Nanobody variants against a bacterial AmmeMemoRadiSam system protein A

The target was bacterial AmmeMemoRadiSam system protein A, modelled with the sequence: MPADRNRTDHQNDAIAGLLVPIARHSIQHGLRSNSPRSIKASDLPLEIRAPGASFVTLKIGERLRGCIGTLEAHQPLGLDVNHNAYKAAFSDPRFPPLNINECGNLNIHISILTAPVPFPAQSEQDLLRQIRPKQDGLYLTYANNRATFLPSVWSIFPDPNRFVNELKIKAGLPADFWSDEIQFQRYTVIDVDAGTL

The starting nanobody was: QVQLVESGGGLVQAGGSLRLSCAASGSTSNIFMMGWYRQAPGKQRELVAAIFSSGYLKYGDFVKGRFTISRGNAKNTVYLQMNSLSVEDTAVYYCAALDWGPPLHTDEYWGQGTQVTVSS

Modelled complex:
Amino acid sequence: MPADRNRTDHQNDAIAGLLVPIARHSIQHGLRSNSPRSIKASDLPLEIRAPGASFVTLKIGERLRGCIGTLEAHQPLGLDVNHNAYKAAFSDPRFPPLNINECGNLNIHISILTAPVPFPAQSEQDLLRQIRPKQDGLYLTYANNRATFLPSVWSIFPDPNRFVNELKIKAGLPADFWSDEIQFQRYTVIDVDAGTL
Amino acid sequence: QVQLVESGGGLVQAGGSLRLSCAASGSTSNIFMMGWYRQAPGKQRELVAAIFSSGYLKYGDFVKGRFTISRGNAKNTVYLQMNSLSVEDTAVYYCAALDWGPPLHTDEYWGQGTQVTVSS
């Protein structure tokens, strides 16, 4: 429904437009200099200066070529993207550093994580009723046990009950575990297609 | 890195059976899913069967009880027992593995594929 659009859609578009050049320039600089691009926080536009968490995903065709990201915001969003783009291209331990010969086919995707908010639930059944497949990322904490699933994990576990049980397992808890002390937070991901390098 | 090697494909008559095997090697400790996908010419790749470290099993709708996925003793090997094969099962079958890559994305690994051809 057009009337259901979030008023932040314009802010997200503006933020996307500012972050795409940062990711591209970070990778281009790394190819020339074998080092991360240095950006001062004071040189960032105000829209991307607040703390933010991002993932930068690189692909060649359908194949993953690098993916580095931040779970918890700890630096300005613009710096986070700059850093993660460089690391995805050059410092992802699963891949060799990006080669200039690969650049013509390199697709760049930026994921921006919204700030997690408390997700109160009266019971597991209540949690399962409220959670939104394909939209919600979910943080779980229980004492020293913690894990999160990004919204993309719904493609693996589309059923909410399975999604939550597998998150418990990832956190080191039994699949059927429940306690009134368990804490959940929810977040979403804003996806930005930066195109080819 | 994880390497996957498939075996067991080939030519079989309709109504027959095949058993596919997939062995994973390398950094396998974070694998949470191994399974089989297939792709026939002109079609999209589709899930055949998956086995998760949790014990959860998932099958594609077209399987209809004909195929069974299982894990070997070493847990780095999975098998697909395919029974009651029909011509529509003709495809390249790919082994796949998913692991929880740091910090929190899923990494996909794919084998080179093994051809299964079902003759009428």
């Amino acid at each position: 429904m057009p009337a259901d659009r979030n008023r932040t859609d314009h802010q997200n578009d503006a933020i996307a437009g500012l972050l795409v050049p940062i990711a591209r320039h970070s990778i281009q600089h790394g190819l020339r200099s074998n080092s991360p691009r240095s950006i001062k926080a004071s040189d960032l536009p105000l829209e991307i200066r607040a703390p933010g968490a991002s993932f930068v995903t690189l692909k060649i065709g359908e194949r993953l070529r690098g993916c580095i990201g931040t779970l918890e915001a700890h630096q300005p969003l613009g710096l986070d993207v700059n850093h993660n783009a460089y690391k995805a291209a050059f410092s992802d331990p699963r891949f060799p550093p990006l080669n200039i010969n690969e650049c013509g086919n390199l697709n760049i995707h930026i994921s921006i994580l919204t700030a997690p908010v408390p997700f109160p639930a009266q019971s597991e059944q209540d949690l399962l009723r409220q959670i939104r497949p394909k939209q919600d990322g979910l943080y779980l904490t229980y004492a020293n046990n913690r894990a999160t699933f990004l919204p993309s994990v719904w493609s693996i576990f589309p059923d909410p009950n399975r999604f939550v049980n597998e998150l418990k397992i990832k956190a080191g808890l039994p699949a059927d575990f429940w306690s009134d002390e368990i804490q959940f937070q929810r977040y979403t991901v804003i996806d930005v297609d930066a195109g080819t390098l | 890195q994880v390497q996957l090697v498939e075996s067991g494909g080939g030519l079989v008559q309709a109504g027959g059976s095949l058993r596919l095997s997939c062995a994973a090697s390398g950094s396998t400790s974070n694998i949470f899913m191994m399974g089989w996908y297939r792709q026939a010419p002109g079609k999209q790749r589709e899930l055949v069967a998956a086995i998760f470290s949790s014990g959860y099993l998932k099958y594609g709708d077209f399987v209809k009880g004909r195929f069974t996925i299982s894990r070997g003793n070493a847990k780095n090997t999975v098998y697909l027992q395919m029974n009651s094969l029909s011509v529509e099962d003709t495809a390249v079958y790919y082994c796949a593995a998913l692991d929880w890559g740091p910090p929190l994305h899923t990494d996909e690994y794919w084998g080179q594929g093994t051809q299964v051809t079902v003759s009428s």

Residues were numbered sequentially along each chain, not by an antibody scheme. All structures were predicted, and every binding outcome was inferred from them without measurement.

The first mutant carried F52E in the nanobody's CDR2, where the phenylalanine had rested against target I156 and F157. It was predicted to bind far worse than the starting sequence and could not be placed reliably on the target. A carboxylate was probably a poor partner for these hydrophobic side chains, since burying a charge means stripping away its water.

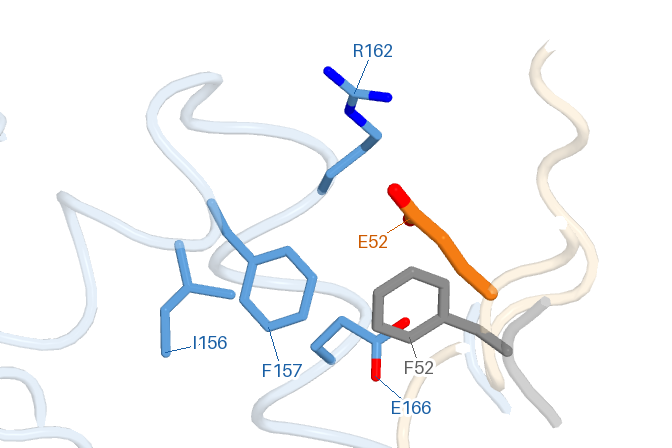
F52E is shown with the old side chain in gray, the new one in orange, and target I156, F157, R162 and E166 in blue. Dashes in these pictures mark polar contacts in a single prediction; the text goes by what most predictions agree on, which may be fewer bonds.

In CDR3, W100Y replaced a tryptophan that lay against target F149, V153, F157 and K170. The mutation was expected to hurt greatly. No dependable binding arrangement emerged, suggesting that a smaller aromatic ring could not cover the surface spanned by the indole.

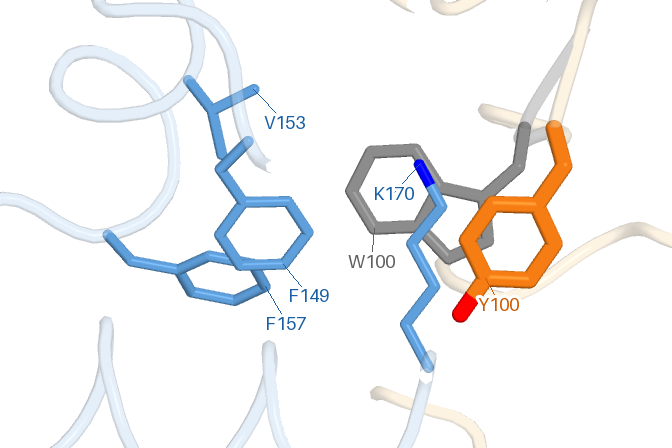
W100Y is overlaid on the parent's pose beside target F149, V153, F157 and K170.

The next mutant combined F52E with P103A, altering both the contact with target I156 and F157 and a CDR3 proline that grazed target F55 and G69. It was a far poorer predicted binder. Its placement was uncertain, and the glutamate alone could have accounted for the loss.

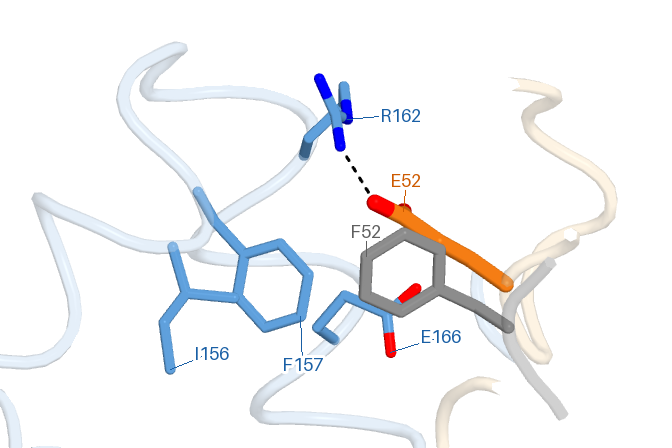
F52E of the double mutant appears with target I156, F157, R162 and E166.

W100V put a small, branched side chain where the indole had met target F149, V153, F157 and K170. This was predicted to destabilize the complex severely. The model settled on no convincing pose, so hydrophobicity without the size of tryptophan seemed insufficient.

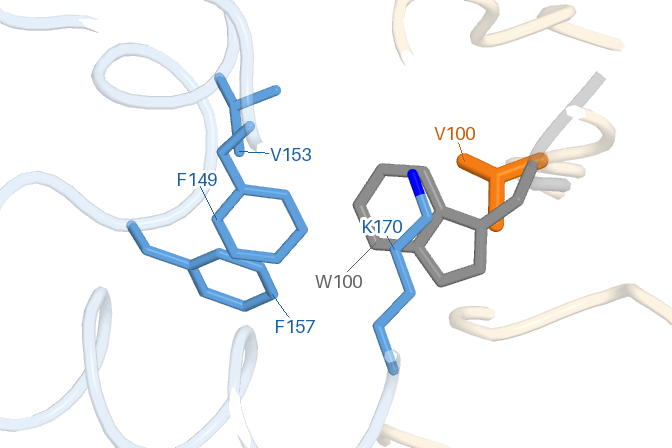
W100V is superimposed on the parent's pose with target F149, V153, F157 and K170.

W100E changed the same tryptophan together with L98M, at a CDR3 leucine that touched target I156. The pair was far inferior by the score, leaving the starting sequence as the parent sequence. No contacts could be trusted. Loss of the indole was the likely cause, given the other substitutions there, and the effect of the methionine could not be separated.

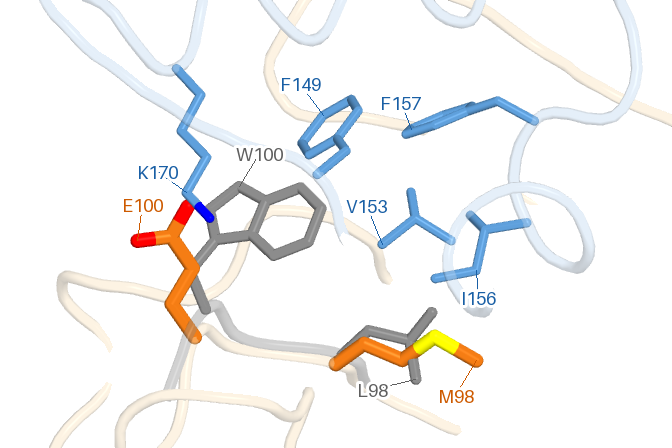
W100E and L98M are laid onto the parent's pose near target F149, V153, I156, F157 and K170.

P103A was then made alone, removing the proline that skimmed target F55 and G69. The mutant was predicted to bind better and became the parent sequence. Alanine made only marginal contact with target F55, C67 and R94, which did not explain the gain. Releasing the backbone from the proline ring may have let CDR3 settle more comfortably.

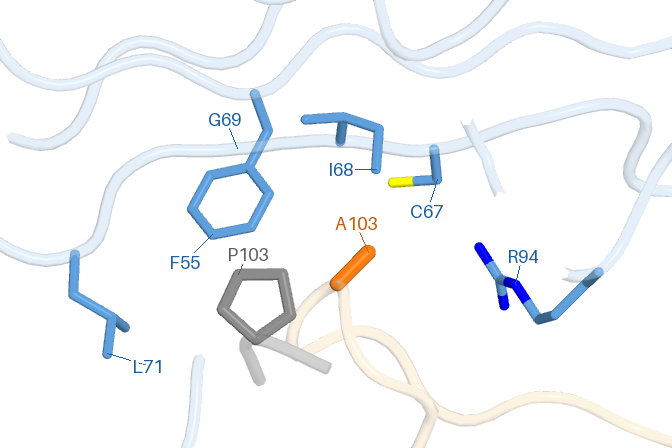
P103A is shown among target F55, C67, I68, G69, L71 and R94.

K58Q altered a CDR2 lysine that only brushed target I156 in the parent, although it had hydrogen-bonded to that residue's backbone in the starting complex. Predicted binding was much worse. No reliable pose remained, a larger effect than so light a contact would suggest. The reach or charge of lysine may have mattered.

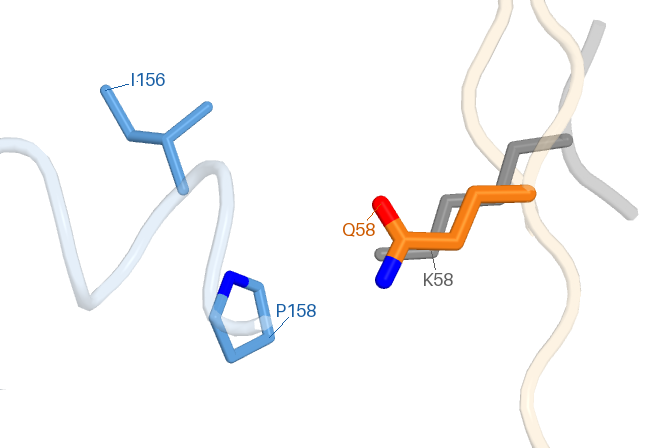
K58Q appears beside target I156 and P158.

Y109F removed the hydroxyl from a CDR3 tyrosine that had no consistent contact with the target. It was expected neither to help nor to hurt, and was not retained. Phenylalanine likewise found no steady partner, which probably explained the tolerance. Elsewhere, nanobody Q1 and D107 gained contacts with target F95 and L64, respectively, while nanobody F32 and W100 lost theirs with target F157.

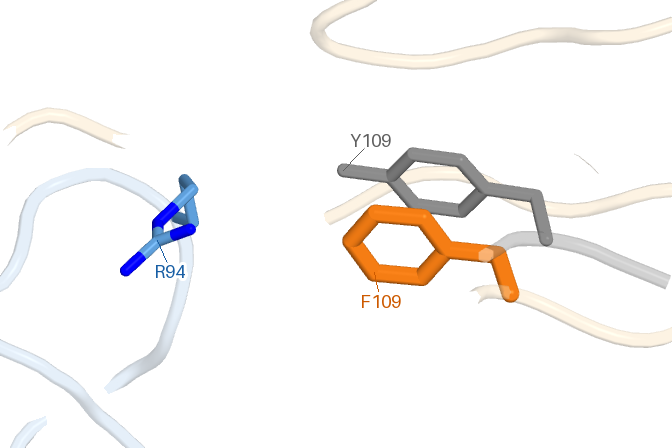
Y109F is drawn with target R94.

F32Y and S54I were introduced together. F32 in CDR1 had leaned on target I156 and F157, and S54 in CDR2 had hydrogen-bonded to target E166. The combination was predicted to destabilize the complex greatly, and no trustworthy interface was obtained. Isoleucine could not supply the serine's hydrogen bond, and tyrosine brought a hydroxyl to a hydrophobic patch, so either or both could have been responsible.

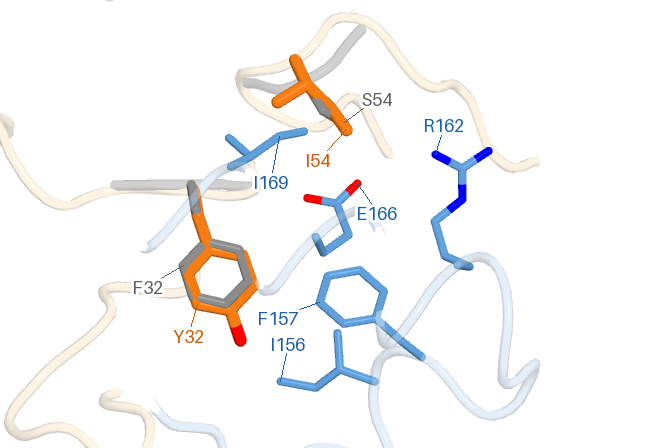
S54I and F32Y are overlaid on the parent's pose with target I156, F157, R162, E166 and I169.

G101F added a ring at a CDR3 glycine that lay just within reach of target R94. The result was a poorer predicted binder. Although the phenylalanine pressed against that arginine, nanobody F32 lost contact with target F157. The loop may have needed the small size or backbone freedom of glycine more than an added contact.

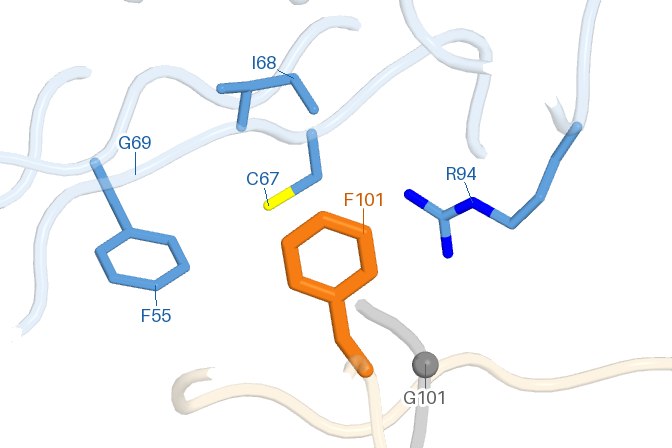
G101F is shown near target F55, C67, I68, G69 and R94.

Another CDR3 mutant paired L104N with T106V. The leucine had contacted target F55, L71, T148 and L150, and the threonine had touched target I156. This mutant was superior by the score, and both mutations joined P103A in the parent sequence. N104 stayed against target T148 and hydrogen-bonded to target K170, while V106 still met target I156. Nanobody S54 gained contact with target I169, and nanobody F32 and W100 lost contact with target F157. The new hydrogen bond and a better hydrophobic match at position 106 were both plausible causes, but neither mutation was tested alone.

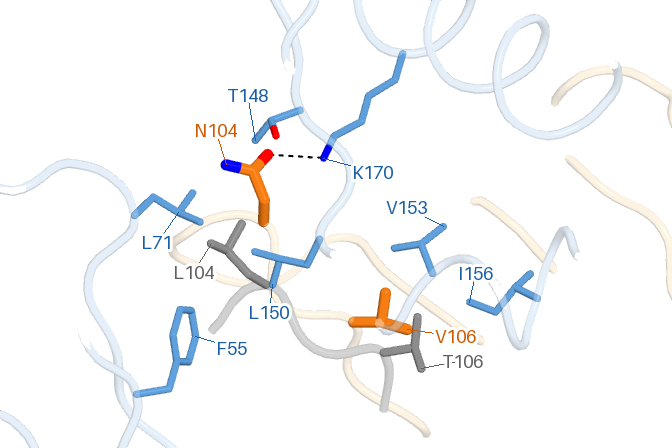
L104N and T106V appear with target F55, L71, T148, L150, V153, I156 and K170.

F52Y added a hydroxyl to the CDR2 ring that sat on target I156 and F157. The change was expected to hurt. Tyrosine kept only the F157 contact, and that target ring lost nanobody Y56 as a partner while regaining nanobody F32. As with glutamate, a polar group seemed ill suited to this position.

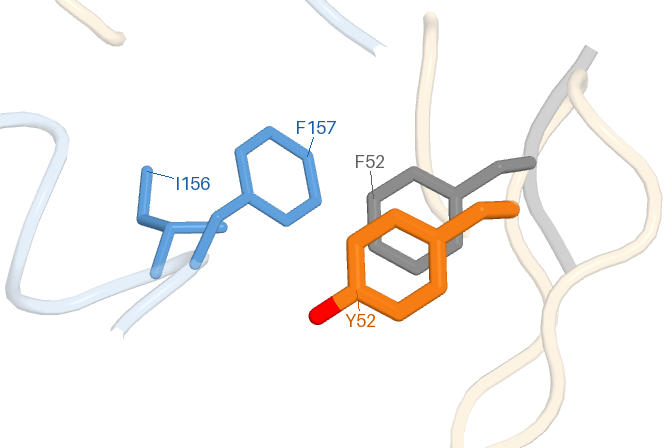
F52Y is drawn against target I156 and F157.

D107N neutralized a CDR3 aspartate that formed a salt bridge with target R94. The mutant was predicted to bind about equally well, and the parent sequence kept its aspartate. Asparagine lay against the arginine and hydrogen-bonded to it, apparently making up for the missing charge.

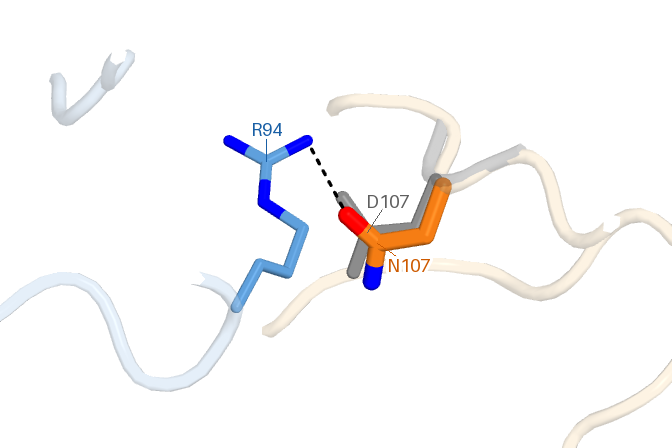
D107N is shown next to target R94.

H105R replaced a CDR3 histidine that rested on target F55 and C67. It was predicted to stabilize the complex greatly and was carried into the parent sequence. The arginine hydrogen-bonded to the backbone of target C67, while Q1 of the nanobody framework gained a hydrogen bond to the backbone of target P93 and a contact with target R94. These interactions presumably outweighed any repulsion between the new arginine and the nearby positive charge of target R94.

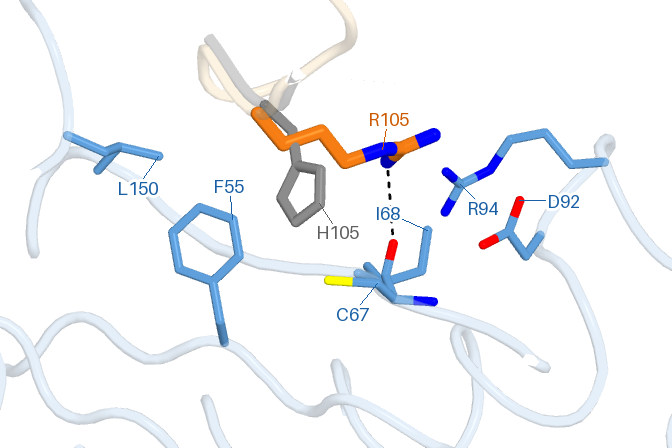
H105R appears among target F55, C67, I68, D92, R94 and L150.

Y56A truncated a CDR2 tyrosine that lay against target F157 and R162. The mutant was predicted to bind worse and was set aside. Alanine scarcely reached target R162 and E166, and nanobody K58 lost its hydrogen bond to the backbone of target I156, although nanobody F32 regained target F157. The ring probably both covered target surface and helped to position its neighbours.

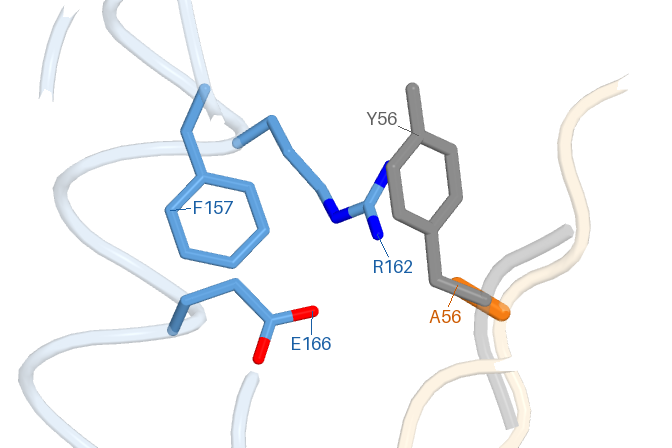
Y56A is shown with target F157, R162 and E166.

The best design overall carried P103A, L104N, H105R and T106V. It was a far better predicted binder than the starting nanobody, with a confidently modelled interface.

Its sequence was: QVQLVESGGGLVQAGGSLRLSCAASGSTSNIFMMGWYRQAPGKQRELVAAIFSSGYLKYGDFVKGRFTISRGNAKNTVYLQMNSLSVEDTAVYYCAALDWGPANRVDEYWGQGTQVTVSS

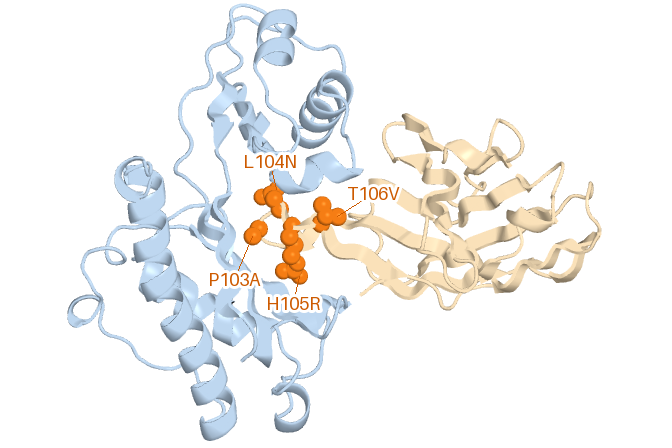
The whole final complex shows the target in pale blue, the nanobody in pale orange, and the side chains that differ from the start as orange spheres.

Taken together, the predictions favored hydrophobic cover for target I156 and F157, supplied by nanobody F32, F52, Y56, L98 and V106, and a tryptophan at nanobody position 100 against target F149, V153 and K170. Around this core they favored hydrogen-bonding side chains: nanobody S54 for target E166, N104 for target K170, and the long, basic K58 and R105 for the backbones of target I156 and C67, respectively. Support for nanobody positions 32, 54, 98, 104 and 106 came only from contacts and paired mutations. Small residues were preferred at nanobody positions 101 and 103, and either aspartate or asparagine at 107 served target R94. The nanobody changes to avoid, by these predictions, were replacing W100 with a smaller residue, adding polarity at 52, removing the ring at 56, exchanging K58 for glutamine, adding bulk at 101 and combining F32Y with S54I.